The target is a Tyr recombinase domain-containing protein from Vibrionaceae.

Target sequence: MLSNQRLSSRKSLYLITSRTGVFTFRWNLRVNGKHHQPTLSLKTRDYLQAVKLASEIAIRIQQITLPTLEDIKSIYSDFKGSQSKKALLLQSIDISNHLTDLSIKSQTEYRNCWNSFVSALSVSTTLDSVRQSHIEQWKKTQTCSLTTMKKKLRLLSSCFGRVGHKVEQDWFKIAVEKTPVRPKRAITKQELEKLLKATQCYKKSKDEWKYYLPRIAALTGCRLNEIAQLRVCDVHLGNEPTLNINDDHDDKKLKNSSSKRVLPVTAPLLNLLSELIAGRGKNEHLFYLPYSKQNGYAGKPSKYFSELLKSLDIKGVSFHSLRHYVVTELFNAGVKEELIGSLMGHSVGKLTTGKIYLSGFSYSNKNNALNILGVGFF

Starting binder sequence: DVKRKRKYLEYMFEDFMYDFEEFLDDLKEAGGPPTPEENEELAQFQAQLDEYIKEFKEIKKLEEAEQ

The two are predicted to dock like this:
């Protein structure tokens, strides 16, 4: 990681930093009206490793209904135990101590599997040094059916879980594809064309949000809820028309103060917004969508566009991929990253407390950048 | 150029992390365990985080090779 210091200055999920730069996870909870802030040292100065560990701990806590302080400390103890086992020799582990809840037959199967794994490796191999290559080395020593190998991999994965050492789940796969969960990518121009064509029929309909939401996103890079929550008064027409991304009403959500921004309205965006606001009072919503506390106005549109993209055979893409598309187009056109960040409502450059964001960019600078978007579409 | 690729990756990562943190904070405020649909979204966030970590490792290698 070339810029760990740059990334480490970013405000992050439940992380605090010690005086030495070591990351600590901190969870806030109330129990019987008392406030508690239990902490766990992550024993790393690597920001990305700390974020990965913090997310795993947070997700595990979230699985518990109304977690108690004891629940949190138990989760911390499991992670602390896993960290402290890094120098432990595999040969020194008595796996039988971790199998006592199983039948005698099961204990024998697990023990035999574990012992065969350990015996396939160097006597100096430590628990924390185990990598996928060690699993592959062990597989080569096994002369068994595919079905038997699958069973052995499940038993071995369980043994690592029982000793409290986390290993990658995909190390234990054989003949089975990795899980269907895949990262999302930017939408392509061709795919965007398909999406825009598929939604053309909703212009001037009760479901006009299907037409306008993707077009506004492609011209601005705004998040889905930022667009879905807009009101007429957020659109300012005139010589220098603007779109105000804000949280001025109780039903609006923004992540932070940098998400508040004023965007210029380019000519194609002006055409869209003028149609939407025509004949409406300034306090009316641009779109009539159901609201929920968790999703704001984005829930119904997010589901619809996910299903629409699947029906168009556009895989690995979500509505948020339109924002990725905009960032990509601006970057490829040579737009300065600080300006892109201002337009996206995002920290840029240094991932910092950032003086770079203290002065706004001019209307002209922002407008010139946004005019890169939509060429050939609008 | 490798420097521009890193800056692009950092923008995308920061944007992703804001959404992930907001989702986790919303779950914490709701107070109950995630629904099956919310757990699917958590798995998606985790897969995306792993992809960013992989991409940062790849960018690091490219930066070292350009020296």
């Amino acid at each position: 990681m070339l810029s760990n210091q740059r990334l480490s200055s970013r405000k992050s999920l439940y992380l605090i930093t010690s005086r030495t730069g070591v990351f600590t996870f901190r969870w806030n909870l109330r129990v019987n009206g008392k406030h508690h802030q239990p902490t766990l040292s992550l024993k790393t100065r690597d920001y990305l490793q700390a974020v990965k560990l913090a997310s795993e701990i947070a997700i595990r806590i979230q699985q518990i209904t109304l977690p108690t302080l004891e629940d949190i400390k138990s989760i911390y103890s499991d992670f602390k135990g896993s960290q402290s086992k890094k120098a432990l020799l595999l040969q020194s582990i008595d796996i039988s101590n971790h199998l006592t809840d199983l039948s005698i037959k099961s204990q024998t199967e697990y023990r035999n599997c574990w012992n065969s794994f350990v015996s396939a490796l160097s006597v100096s191999t430590t628990l924390d040094s185990v990598r996928q290559s060690h699993i592959e080395q062990w597989k080569k020593t096994q002369t068994c059916s595919l079905t038997t190998m699958k069973k052995k991999l499940r038993l071995l994965s369980s043994c690592f879980g029982r000793v409290g050492h986390k290993v990658e789940q995909d190390w234990f796969k054989i003949a089975v594809e990795k899980t269907p969960v895949r990262p999302k990518r930017a939408i392509t121009k061709q795919e965007l064309e398909k999406l825009l064509k598929a939604t053309q029929c909703y212009k001037k309909s009760k479901d006009e949000w299907k037409y306008y939401l993707p077009r506004i996103a492609a011209l601005t890079g705004c998040r889905l809820n930022e667009i879905a929550q807009l009101r007429v008064c957020d659109v300012h027409l005139g010589n220098e028309p603007t779109l105000n991304i804000n949280d001025d009403h109780d039903d609006k959500k923004l992540k932070n103060s940098s998400s508040k921004r004023v965007l210029p309205v380019t000519a194609p965006l002006l055409n869209l917004l003028s149609e939407l606001i025509a004949g409406r009072g300034k306090n009316e919503h641009l779109f009539y969508l159901p609201y929920s506390k968790q999703n704001g106005y984005a829930g119904k549109p997010s589901k619809y566009f996910s299903e629409l993209l699947k029906s168009l055979d556009i895989k690995g893409v979500s509505f948020h991929s339109l924002r990725h598309y905009v960032v990509t187009e601006l970057f490829n056109a040579g737009v300065k990253e600080e300006l892109i960040g201002s337009l996206m409502g995002h920290s840029v450059g240094k991932l910092t407390t950032g003086k770079i964001y203290l002065s706004g960019f001019s209307y002209s600078n922002k407008n010139n950048a946004l005019n890169i978007l939509g060429v050939g579409f609008f | 150029d490798v420097k521009r690729k890193r800056k692009y990756l950092e923008y995308m990562f920061e944007d992703f992390m804001y959404d992930f943190e907001e989702f986790l904070d919303d779950l914490k405020e709701a107070g109950g365990p995630p629904t099956p649909e919310e757990n699917e979204e958590l798995a998606q966030f985790q897969a995306q985080l792993d992809e960013y970590i992989k991409e940062f490792k790849e960018i690091k290698k490219l930066e070292e090779a350009e020296q």

All structures and binding outcomes here are computed predictions, not measurements.

## Mutant 1: Y11H

Y11H leaves predicted affinity about the same, so the starting sequence remains the parent. Binder Tyr11, on helix 1, lies against target Phe331, Glu337, Ile340 and Val348. The smaller histidine gives up much of that packing, but keeps a hydrogen bond to the Glu337 backbone and adds one to target His346, which may compensate.

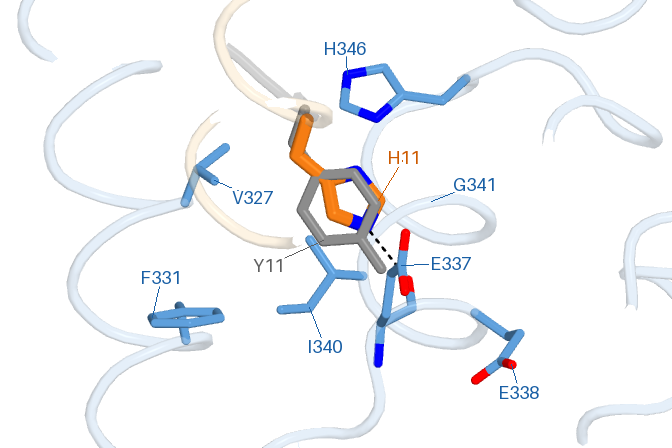
Y11H near target Phe331, Glu337 and His346, with the old side chain in gray, the new one in orange and target residues in blue. Dashes in these pictures mark polar contacts in a single prediction; the discussion ignores those that don't recur across predictions.

## Mutant 2: M17V

With M17V the modelled interface improves, and this mutant becomes the parent. Binder Met17, on helix 1, touches target Val51, whereas valine rests on target Ser12 and Leu13. A short, branched side chain may suit this spot better, although contacts also shift elsewhere: binder Arg4 now reaches target Gly334, Val335 and Glu337.

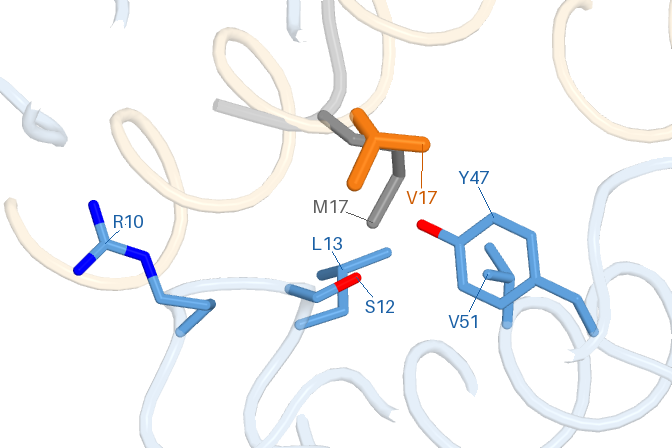
M17V with target Ser12, Leu13 and Val51.

## Mutant 3: F13Y+E14N+E22D

The calculation strongly disfavors F13Y+E14N+E22D, and the parent stays. In the parent, binder Phe13 sits against target Tyr47, Leu48 and Val51, binder Glu14 hydrogen-bonds to target Ser347, and binder Glu22 only grazes target His320. The mutant cannot be placed reliably on the target, so its contacts cannot explain the result or single out a substitution.

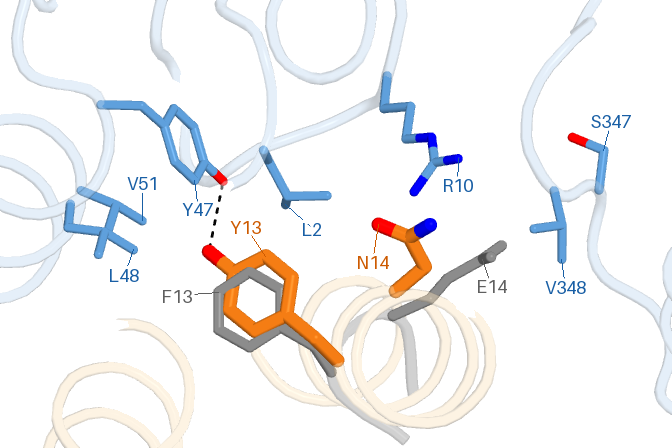
F13Y and E14N with target Tyr47, Leu48, Val51 and Ser347.

## Mutant 4: E21I

E21I is predicted to impair binding and is dropped. Binder Glu21, on helix 1, hydrogen-bonds to the backbone of target Leu13. Isoleucine lies along the same loop, but its hydrocarbon side chain cannot make that bond. Binder Val17 also loses touch with target Ser12 and Leu13. These losses apparently outweigh new salt bridges from binder Asp19 and Glu22 to target Lys255.

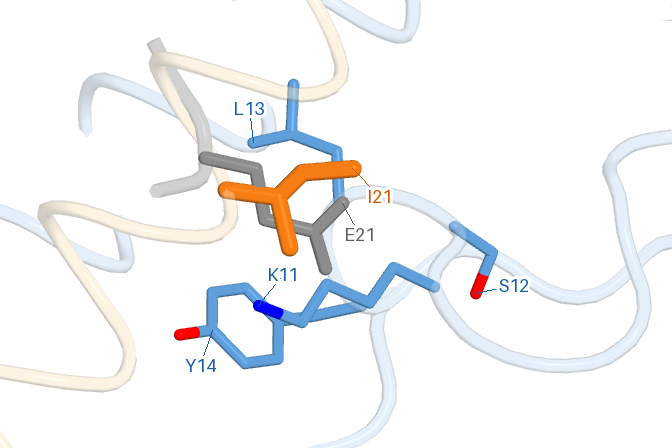
E21I beside target Lys11, Ser12 and Leu13.

## Mutant 5: F45Y

F45Y outperforms the parent in silico and is carried forward. At this helix 2 position, either ring leans on target Lys184, and the added hydroxyl has no evident partner. The new contacts lie elsewhere, between binder Glu10 and target Val348 and between binder Asp26 and target Asn295. Local contacts do not explain the gain.

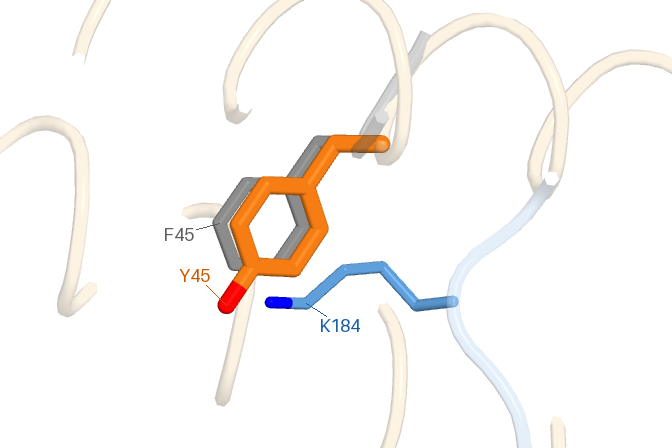
F45Y beside target Lys184.

## Mutant 6: Y18E+E29A

Predicted affinity increases with Y18E+E29A, which becomes the parent. Binder Tyr18 touches target Ser12 and Arg223 and hydrogen-bonds to Asn256. Glutamate instead forms a salt bridge with target Arg223 and lies against Lys255, placing a negative charge between two positive ones. Binder Ala29 retains little of Glu29's contact with target Gln294. Charge complementarity at position 18 is a plausible cause, but neither substitution is tested alone.

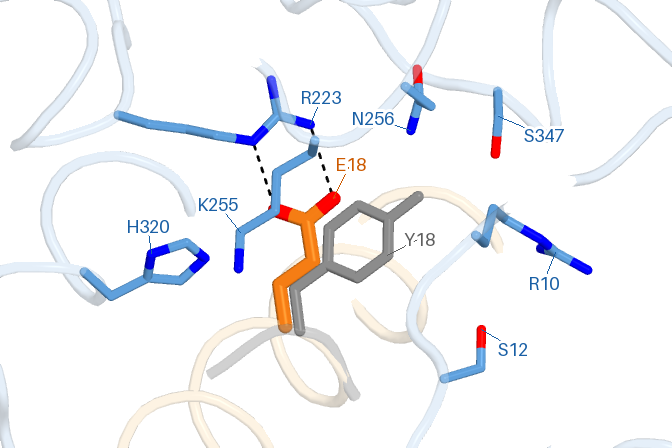
Y18E among target Ser12, Arg223, Lys255 and Asn256.

## Mutant 7: F13W+E22R+K57E

F13W+E22R+K57E is favored by the calculation, and all three substitutions are kept. Binder Trp13 presents a larger ring to the same hydrophobic patch of target Tyr47, Leu48 and Val51. Binder Arg22 loses the salt bridge that Glu22 makes with target Lys255. On helix 2, where binder Lys57 has no lasting partner, glutamate hydrogen-bonds to target Ser122, Ser124 and the Val123 backbone. Binder Asp50 also gains target Arg131 and His134. The larger ring, the new polar contacts or both could account for the gain.

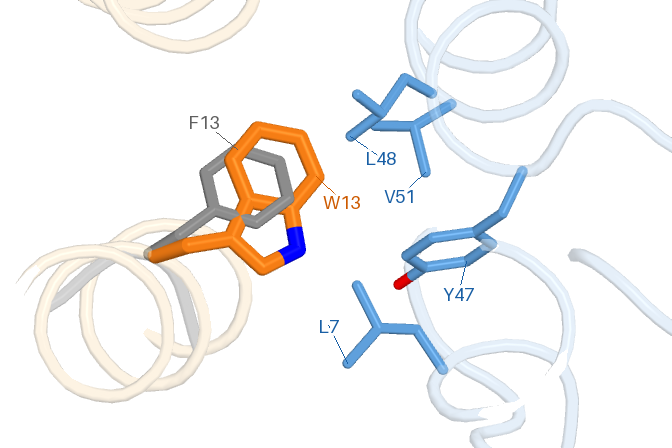
F13W against target Tyr47, Leu48 and Val51.

## Mutant 8: L42F

L42F performs about as well as the parent in silico and is not retained. Binder Leu42, on helix 2, rests on target Ile59, and phenylalanine reaches target Ser55 as well. However, binder Leu24 loses target Ala58, and binder Gln46 loses Ile59. The extra bulk seems only to redistribute packing along this target helix.

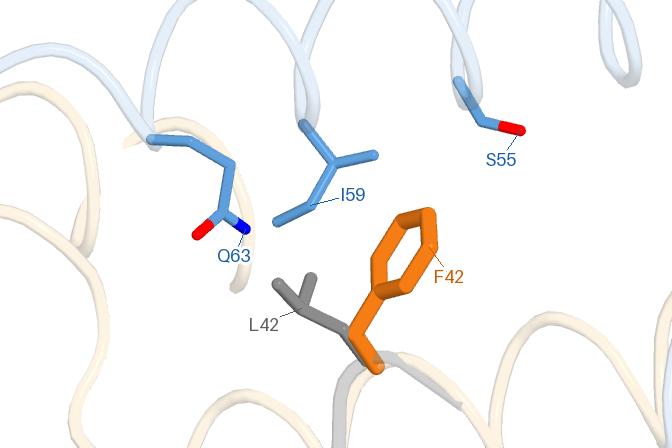
L42F with target Ser55, Ile59 and Gln63.

## Mutant 9: D25E+L42S

Predicted binding is essentially unchanged by D25E+L42S, so the parent stands. Binder Glu25 preserves the aspartate's hydrogen bond to target Tyr14, adds packing there, and bonds through its backbone to target Gln294. Binder Ser42 hardly reaches target Ile59. Either the leucine contributes little, or gains at position 25 offset its loss.

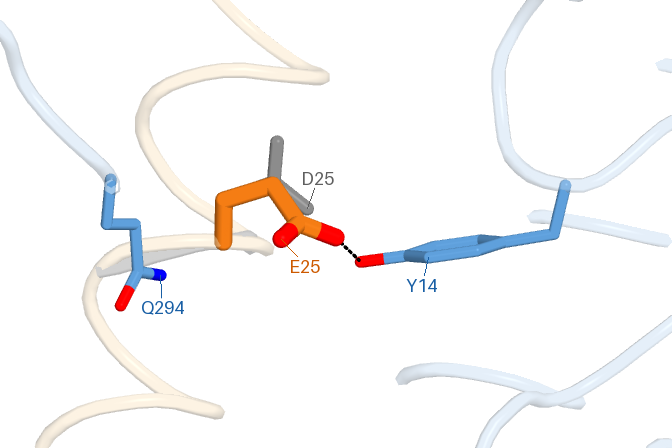
D25E with target Tyr14 and Gln294.

## Mutant 10: D19Q+D26Q

The modelled interface deteriorates with D19Q+D26Q, and both substitutions are discarded. Binder Asp19 hydrogen-bonds to target Ser318. Glutamine bonds to target His320 instead, while binder Glu18 loses its own bond to that histidine. Binder position 26 is marginal to the interface with either residue. This suggests a disturbed polar network around position 19, though removing two negative charges may also matter.

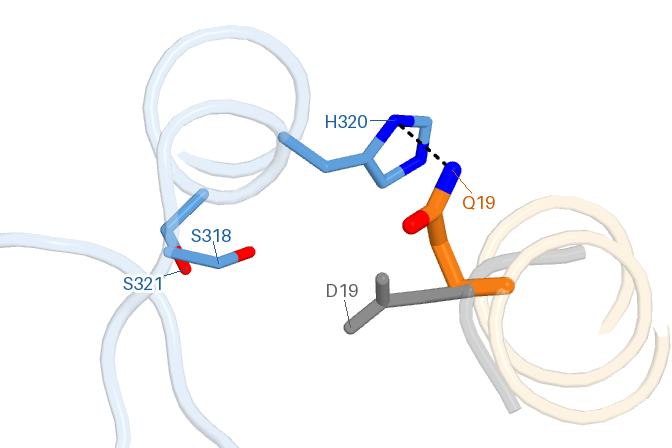
D19Q with target Ser318, His320 and Ser321.

## Mutant 11: I53L

The calculation is largely indifferent to I53L, and Ile53 stays on binder helix 2. Both isomers lie against target Lys52, and leucine also meets target Leu48. Binder Glu51 gains a salt bridge to target Lys140, while binder Asp50 loses its bridge to Lys52, in what appears to be an even trade.

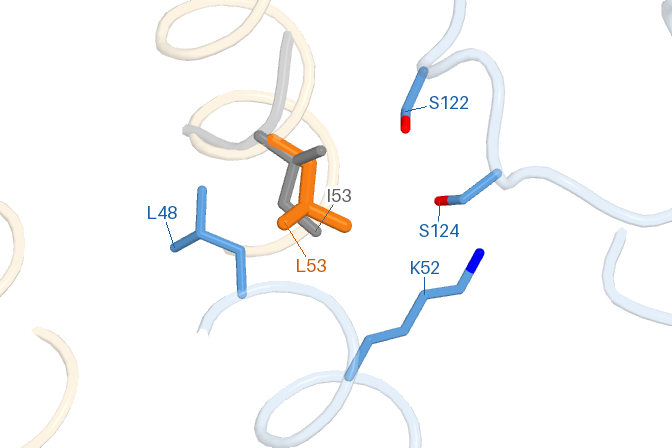
I53L near target Leu48 and Lys52.

## Mutant 12: R4M+L42T+Q44R

Predicted affinity decreases sharply with R4M+L42T+Q44R, which is set aside. Binder Arg4 forms a salt bridge with target Glu337 and hydrogen-bonds to the backbones of Phe331 and Val335. Methionine keeps only the packing against Phe331. Binder Arg44 loses Gln44's contact with target Arg182 and its main-chain hydrogen bond with Lys184, and brings positive charge to an already basic loop. Binder Thr42 still touches target Ile59. Given the tolerance seen at position 42, the other two substitutions are likelier causes, though neither is isolated.

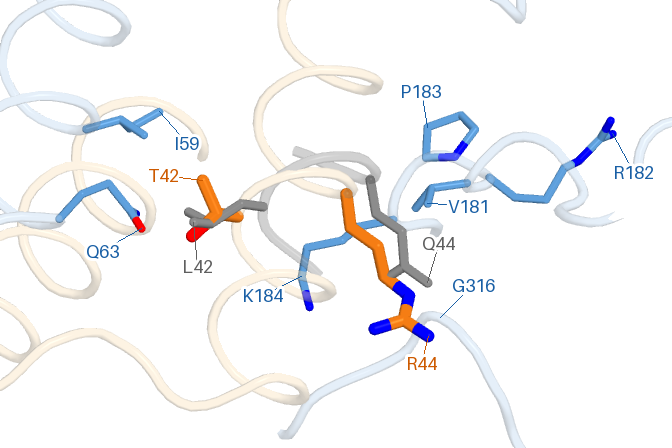
Q44R and L42T with target Ile59, Arg182 and Lys184.

## Mutant 13: E14L+D26Y+L49F

E14L+D26Y+L49F underperforms by a wide margin in silico, and the parent is kept. Binder Glu14 forms a salt bridge with target Arg10 and hydrogen-bonds to the Ser347 side chain and the Ser347 and Val348 backbones. Leucine can do none of this and simply rests on target Leu7 and Arg10. Binder Tyr26 finds no consistent partner, while binder Phe49 keeps target Lys52 and adds Val51. Losing the Glu14 network is the most plausible cause. Mutant 3 also lacks Glu14, but both mutants carry other substitutions.

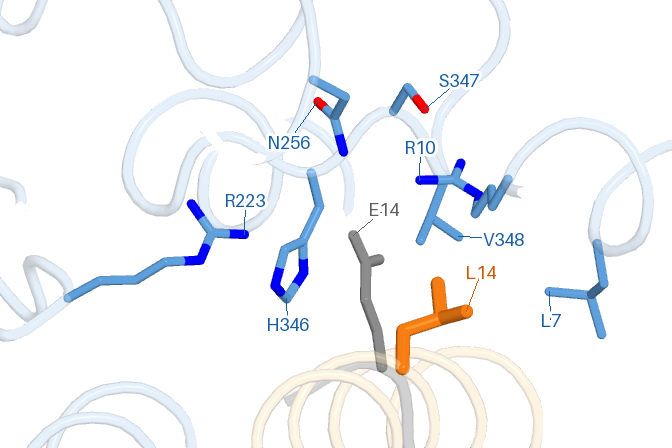
E14L among target Leu7, Arg10, Ser347 and Val348.

## Mutant 14: R22E

R22E makes no appreciable difference to predicted affinity, so Arg22 remains in the binder. The arginine only skims target Ser302 and Ser318. Glutamate restores the salt bridge to target Lys255, while binder Glu18 loses its hydrogen bond to target His320. This reversal isolates position 22 and suggests that the gain in mutant 7 comes from F13W, K57E or both.

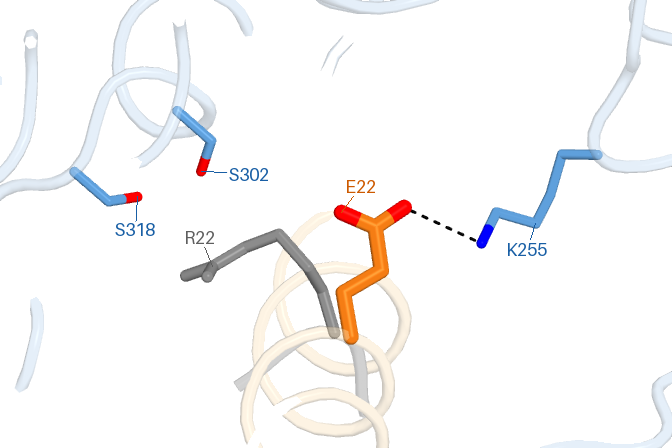
R22E with target Lys255, Ser302 and Ser318.

## What the predictions favor

The best design is mutant 7, which carries M17V+F45Y+Y18E+E29A+F13W+E22R+K57E. It far outperforms the starting binder in silico, and its interface is modelled with confidence.

Final binder sequence: DVKRKRKYLEYMWEDFVEDFERFLDDLKAAGGPPTPEENEELAQYQAQLDEYIKEFEEIKKLEEAEQ

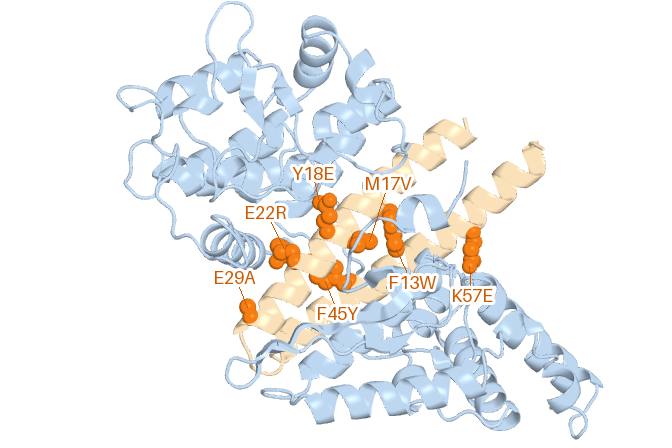
The final complex, with the target in pale blue, the binder in pale orange and side chains that differ from the start as orange spheres.

Along binder helix 1, the predictions favor acidic side chains with specific target partners: Glu14 for Arg10 and Ser347, Glu18 for Arg223, Asp19 for Ser318, and Glu21 for the Leu13 backbone. Near the start of that helix they favor the opposite charge, with binder Arg4 facing target Glu337. The preferred hydrophobic residues are a compact valine at binder position 17, against target Leu13, and a large aromatic at position 13, against target Tyr47, Leu48 and Val51.

On binder helix 2, they favor neutral Gln44 and Tyr45 beside target Lys184, and Glu57 beside target Ser122 and Ser124. Of all these preferences, only Val17, Glu21 and Tyr45 rest on single substitutions, and the others are inferred from combined ones. Binder positions 11, 22, 25, 42 and 53 accept some variation with little predicted effect.

The changes to avoid, as modelled, are replacing well-bonded charged residues with hydrophobic or neutral ones and, probably, adding positive charge beside target Arg182 and Lys184.